# Mutating a nanobody against a Spo0A domain protein

The surface this nanobody covers is largely helical, with a broad spread of hydrophobic side chains and a few charged and polar ones. It belongs to the target, a bacterial protein annotated as containing the C-terminal domain of sporulation initiation factor Spo0A.

Target sequence: MKMEKILKKVARANGVTVKEVETEIQAAINEAWNNPPDDAAAVYQRKVPCMGEIPTPDEFIRFMANEIRINNQI

Starting nanobody: QVQLQESGGGLVQAGGSLRLSCAASGNPFIPLSMGWYRQAPGKERELVAGILGGRLTEYADSVKGRFTISRDNAKNTVYLQMNSLKPEDTAVYYCAVSYSSFGFGEEYFDYWGQGTQVTVSS

Every structure here is predicted, and every verdict on binding is computed from those structures, not measured. Numbering runs sequentially along each chain and follows no antibody scheme. Each step mutates the current lead, the best design so far, at sites in its binding loops, CDR1 to CDR3.

## Step 1: Glu58 to Arg

The model output for Glu58 to Arg, in CDR2, is impaired binding. The glutamate forms a salt bridge with target Lys9, and arginine would put like charges together. That may explain why the mutant has no reliable pose. The starting design remains the lead.

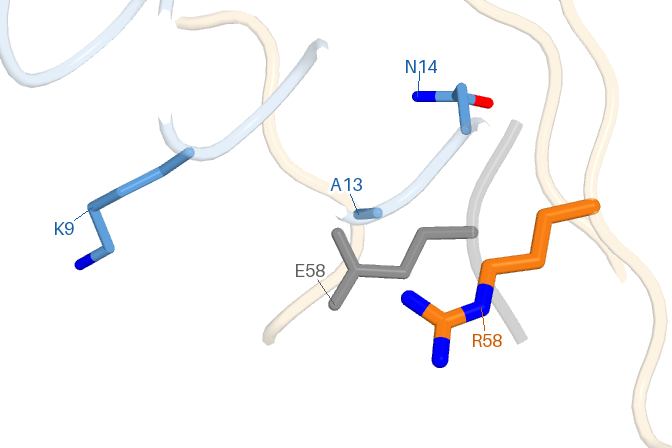
Glu58 to Arg near target Lys9, Ala13 and Asn14, with the old side chain gray, the new one orange and the target's residues blue. Only one of the repeated predictions is pictured each time, with dashes for its possible hydrogen bonds; the text follows the consensus of the predictions, so the two can differ.

## Step 2: Arg55 to Asn and Gly103 to Leu

Our model estimates that Arg55 to Asn (CDR2) with Gly103 to Leu (CDR3) diminishes binding. Neutral asparagine cannot keep the arginine's salt bridge to target Glu24, and leucine adds bulk where glycine only grazes target Ile6. The model cannot place this mutant with confidence, and either change could be responsible. Both are dropped.

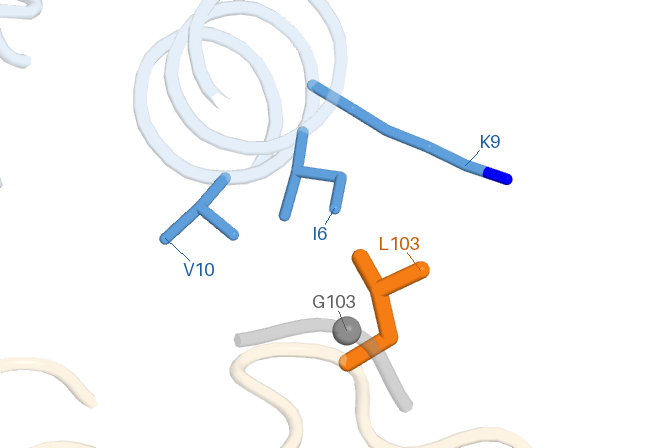
Gly103 to Leu near target Ile6, Lys9 and Val10.

## Step 3: Gly54 to Arg and Tyr108 to Asp

Computationally, the binder carrying Gly54 to Arg (CDR2) and Tyr108 to Asp (CDR3) compares favorably with the current lead. Arg54 forms a salt bridge with target Glu31, where glycine had no steady contact. Asp108 gives up most of the tyrosine's packing on target Lys2 and Ile6, but puts a negative charge near that lysine. Either could help, and the pair becomes the new lead.

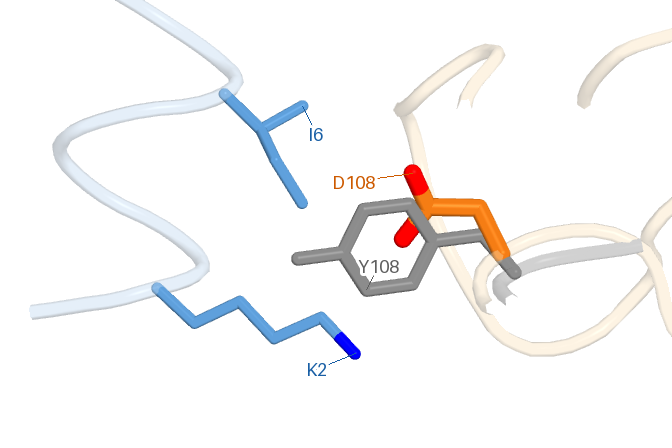
Tyr108 to Asp beside target Lys2 and Ile6.

## Step 4: Ile30 to Ser and Phe102 to Tyr

For Ile30 to Ser (CDR1) with Phe102 to Tyr (CDR3), the model reports essentially unaltered binding. Serine loses the contact with target Ala32. Tyrosine occupies the same hydrophobic pocket as phenylalanine, lined by target Met3, Leu7, Ile25, Pro57 and Ile61. Both changes seem tolerated, though opposite effects could be cancelling. The lead stays.

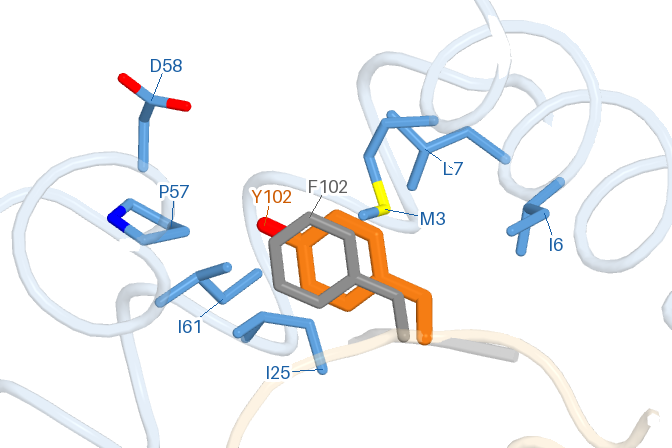
Phe102 to Tyr among target Met3, Leu7, Ile25, Pro57 and Ile61.

## Step 5: Phe29 to Val

Our model estimates that Phe29 to Val, in CDR1, boosts binding. Valine keeps target Trp33, Tyr44 and Phe60 but no longer reaches Gln45, Val48, Phe63 or Met64. Meanwhile, binder Leu32 gains target Ile29, and binder Arg54 gains target Ala28. Removing the rigid ring may let the loops settle more comfortably. Val29 is carried forward.

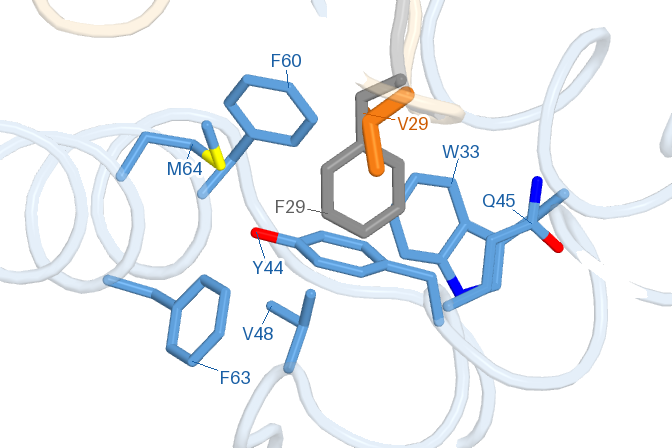
Phe29 to Val among target Trp33, Tyr44, Phe60, Phe63 and Met64.

## Step 6: Asp108 to Phe and Tyr111 to His

With Asp108 to Phe and Tyr111 to His, both in CDR3, predicted binding falls far below that of the current lead. Phe108 rests against target Ile6, while His111 trades packing on target Ile68 for packing and a backbone hydrogen bond at Ile74. The contacts that binder Leu32 and Arg54 gained in step 5 disappear, although others form. The cost cannot be assigned to one mutation, and neither is kept.

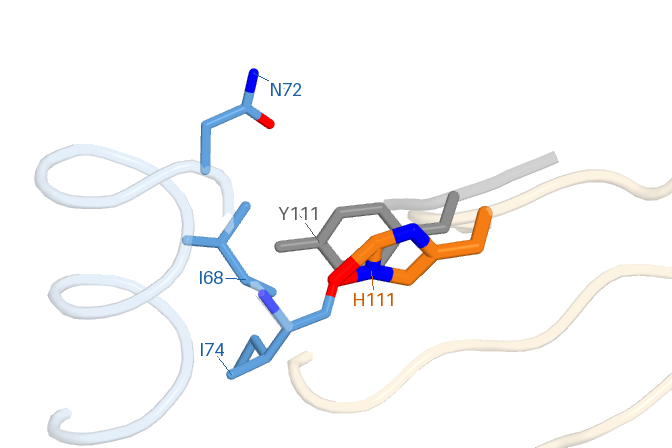
Tyr111 to His near target Ile68, Asn72 and Ile74.

## Step 7: Ser101 to Ala

The model output for Ser101 to Ala, in CDR3, is weaker binding. Serine lightly brushes target Met3, Ile6 and Ile61, and alanine brushes only Ile61. Such faint contacts explain little, though the hydroxyl might help shape the loop. Serine stays.

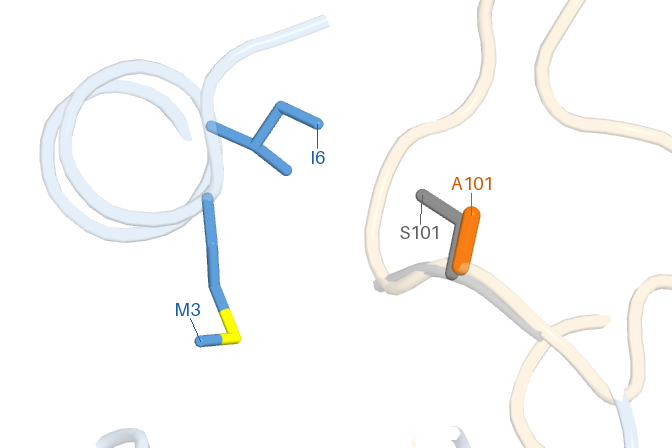
Ser101 to Ala near target Met3 and Ile6.

## Step 8: Leu32 to Tyr

Our model estimates that Leu32 to Tyr, in CDR1, sharply diminishes binding. Tyrosine keeps leucine's contacts with target Ile29 and Phe60 and adds Ile25 and Ile61, while binder Arg54 loses target Ala28. A bulky ring with a polar tip may fit this hydrophobic spot poorly, however many residues it touches. The lead is unchanged.

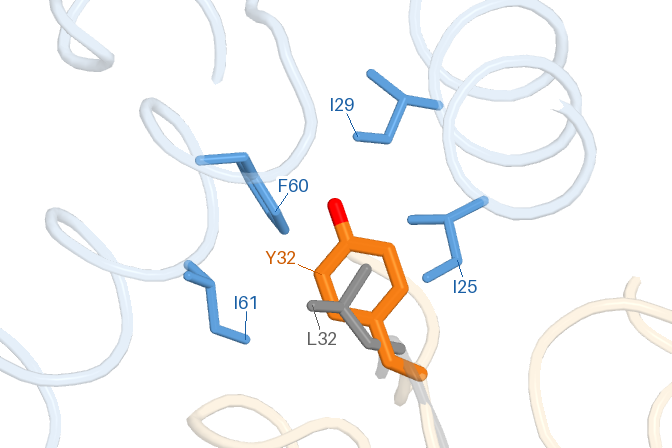
Leu32 to Tyr among target Ile25, Ile29, Phe60 and Ile61.

## Step 9: Gly53 to Ala

Computationally, the binder carrying Gly53 to Ala, in CDR2, binds better than the current lead. Glycine only skims target Ala28, whereas alanine packs against target Glu24 and Ile25. Its methyl group probably fills a small gap and may also stiffen the loop. Ala53 joins the lead.

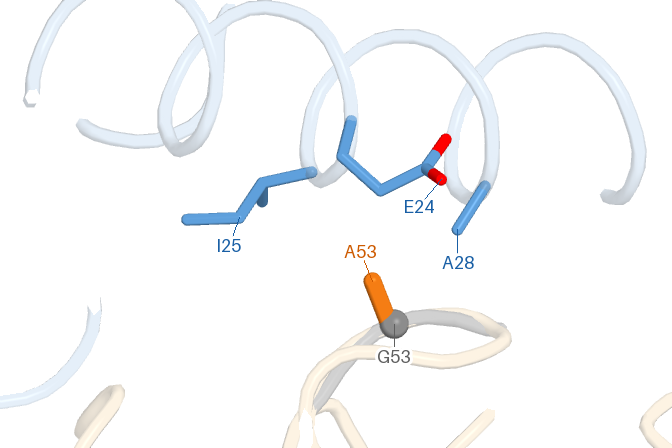
Gly53 to Ala beside target Glu24, Ile25 and Ala28.

## Step 10: Leu56 to Thr and Gly103 to Thr

For Leu56 to Thr (CDR2) with Gly103 to Thr (CDR3), the model reports greatly impaired binding. Thr56 hydrogen bonds to target Glu24 but loses leucine's packing on target Val10 and Val21. Binder Leu52 also loses Val10, and binder Arg54 loses a salt bridge it has by now formed with Glu24. Thr103 makes only glancing contact with target Lys9 and Val10. Lost packing and crowding at binder position 103 could both contribute, and the pair is discarded.

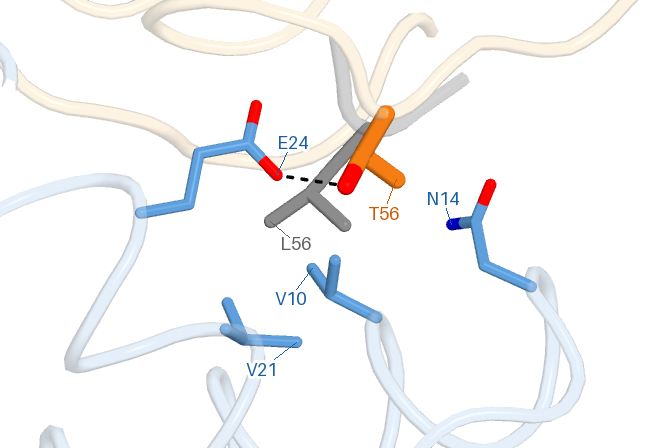
Leu56 to Thr among target Val10, Asn14, Val21 and Glu24.

## Step 11: Val29 to Leu

Our model estimates that Val29 to Leu strengthens binding. Leucine holds valine's contacts with target Trp33, Tyr44, Phe60 and Met64, the last present again in the current lead, and extends to Gln45. Binder Arg54 regains a salt bridge to target Glu31 that had lapsed, while binder Leu32 loses target Ile29. Leucine seems to offer more reach than valine without phenylalanine's rigid bulk. It is carried forward.

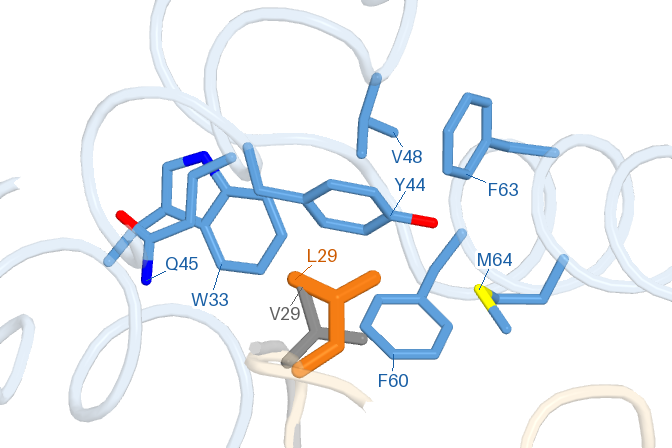
Val29 to Leu among target Trp33, Tyr44, Gln45, Phe60 and Met64.

## Step 12: Gly103 to Ile

Computationally, the binder carrying Gly103 to Ile compares very unfavorably with the current lead. Isoleucine merely grazes target Ile6 and Val10, so the contacts offer little explanation. The loop may need glycine's small size or backbone freedom, which would also fit steps 2 and 10. Glycine stays.

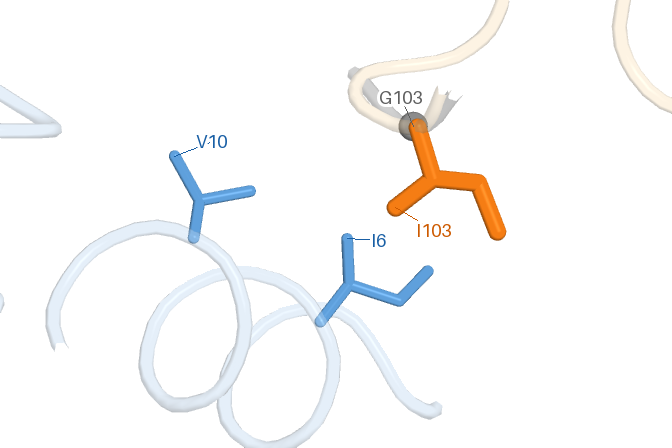
Gly103 to Ile near target Ile6 and Val10.

## Step 13: Ala53 to Phe

The model output for Ala53 to Phe is severely impaired binding. Alanine nestles against target Glu24 and Ile25, but the phenylalanine mutant yields no dependable pose. The gap seems large enough for a methyl group and too small for a ring. Ala53 is retained.

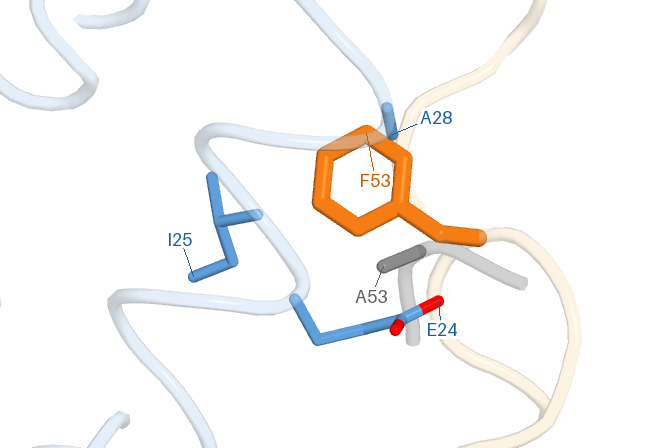
Ala53 to Phe beside target Glu24, Ile25 and Ala28.

## Step 14: Leu29 to Ser and Leu56 to His

Our model estimates that Leu29 to Ser with Leu56 to His greatly diminishes binding. One leucine lies against target Trp33, Tyr44 and Phe60, the other against target Val10 and Val21. Polar replacements probably weaken these hydrophobic anchors, but the mutant's placement is uncertain and the two effects cannot be separated. The lead keeps both leucines.

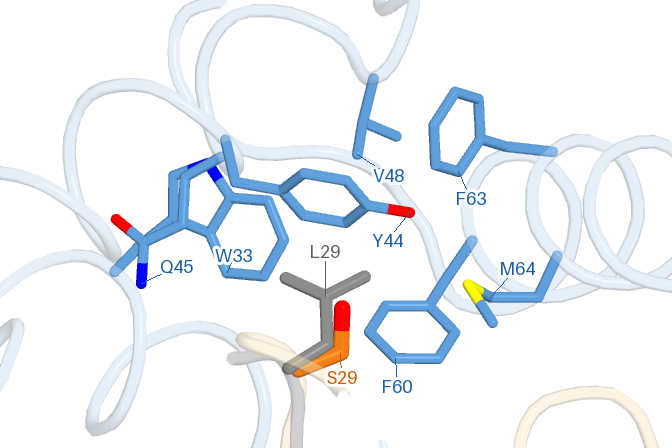
Leu29 to Ser near target Trp33, Tyr44, Phe60 and Met64, with the variant laid onto the earlier design's pose.

## Step 15: Phe102 to Trp and Phe104 to His

With Phe102 to Trp and Phe104 to His, both in CDR3, computed binding is far poorer than the current lead's. Trp102 touches the same pocket residues as phenylalanine, and His104 loses a faint contact with target Val10. The larger ring may strain a pocket that accepts tyrosine, or histidine may unsettle the loop; the contacts do not decide. Neither is kept.

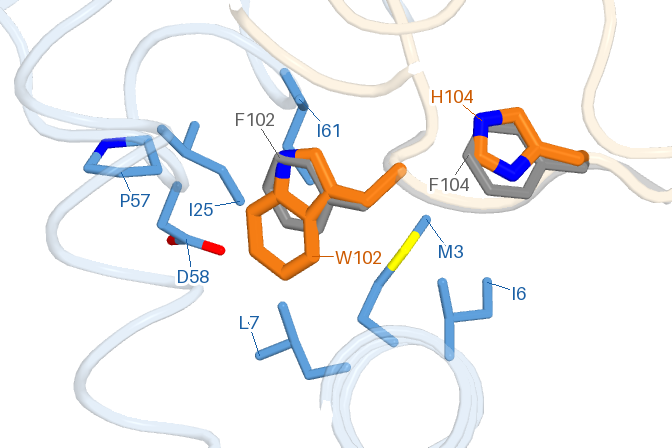
Phe102 to Trp and Phe104 to His, with target Met3, Leu7, Ile25, Pro57 and Ile61.

## Step 16: Leu32 to Tyr

For Leu32 to Tyr, now in a lead containing Leu29 and Ala53, the model reports much weaker binding. Tyrosine adds target Ala28 and Ile29 to leucine's contact with Phe60. However, binder Leu29 loses target Met64, and binder Ile30 loses target Ala28 and Ala32. As in step 8, the ring appears to gain contacts at its neighbors' expense. Leu32 stays.

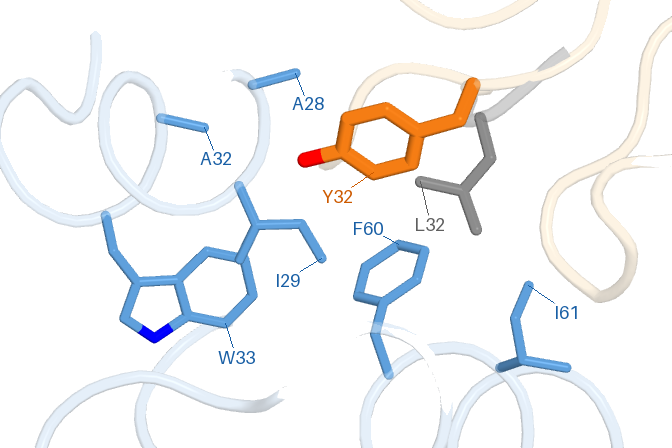
Leu32 to Tyr among target Ala28, Ile29, Ala32 and Phe60.

## Step 17: Tyr99 to Arg

Our model estimates that Tyr99 to Arg, in CDR3, markedly diminishes binding. Both side chains lie against target Met64, but with arginine, binder Pro28 loses target Ala41 and binder Ile30 loses target Ala28 and Ala32. A flexible, charged side chain may support the nearby CDR1 less well than an aromatic ring does. The lead is unchanged.

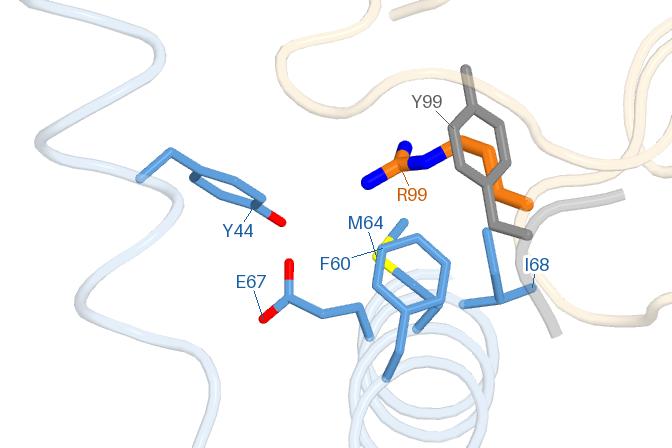
Tyr99 to Arg near target Tyr44, Phe60, Met64, Glu67 and Ile68.

## The final design

The best design is the lead from step 11, which differs from the start by Phe29 to Leu, Gly53 to Ala, Gly54 to Arg and Tyr108 to Asp. It is predicted to bind far better than the starting nanobody, and its interface is modelled with confidence.

Final nanobody: QVQLQESGGGLVQAGGSLRLSCAASGNPLIPLSMGWYRQAPGKERELVAGILARRLTEYADSVKGRFTISRDNAKNTVYLQMNSLKPEDTAVYYCAVSYSSFGFGEEDFDYWGQGTQVTVSS

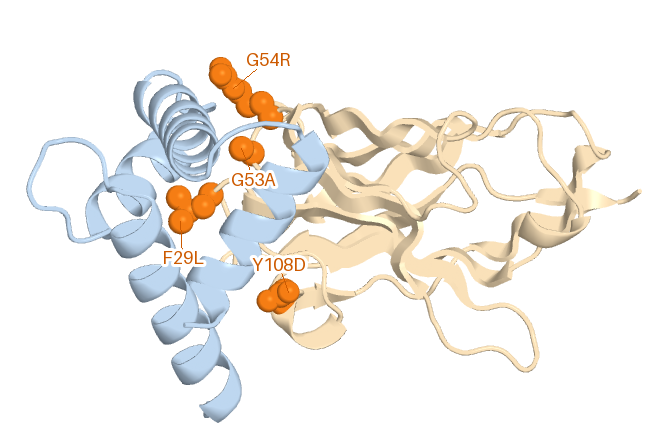
The whole final complex, with the target pale blue, the binder pale orange and the side chains that differ from the start as orange spheres.

## What this target wants from a binder

The predictions favor hydrophobic anchors of the right size. Binder position 29 does best with leucine against target Trp33, Tyr44, Phe60 and Met64. Phe102 fills the pocket between target Met3, Leu7, Ile25, Pro57 and Ile61, where tyrosine also seems tolerated. Leu52 and Leu56 cover target Val10, Leu32 meets target Phe60, and Tyr99 rests on target Met64. Position 53 suits the single methyl group of alanine.

Around these anchors, the favored design pairs opposite charges. Binder Arg54 and Arg55 meet target Glu24, with Arg54 also reaching Glu31. Binder Glu58 pairs with target Lys9, and binder Glu107 and Asp108 with target Lys2. Of these, only position 58 was mutated alone.

The predictions argue against tyrosine at binder position 32, phenylalanine at 53, arginine at 58 or 99, and alanine in place of Ser101. They also favor keeping Gly103 and, on the weaker evidence of paired mutations, avoiding polar residues at 29 and 56. On this surface, a side chain that touches more of the target is often no gain if it disturbs its neighbors.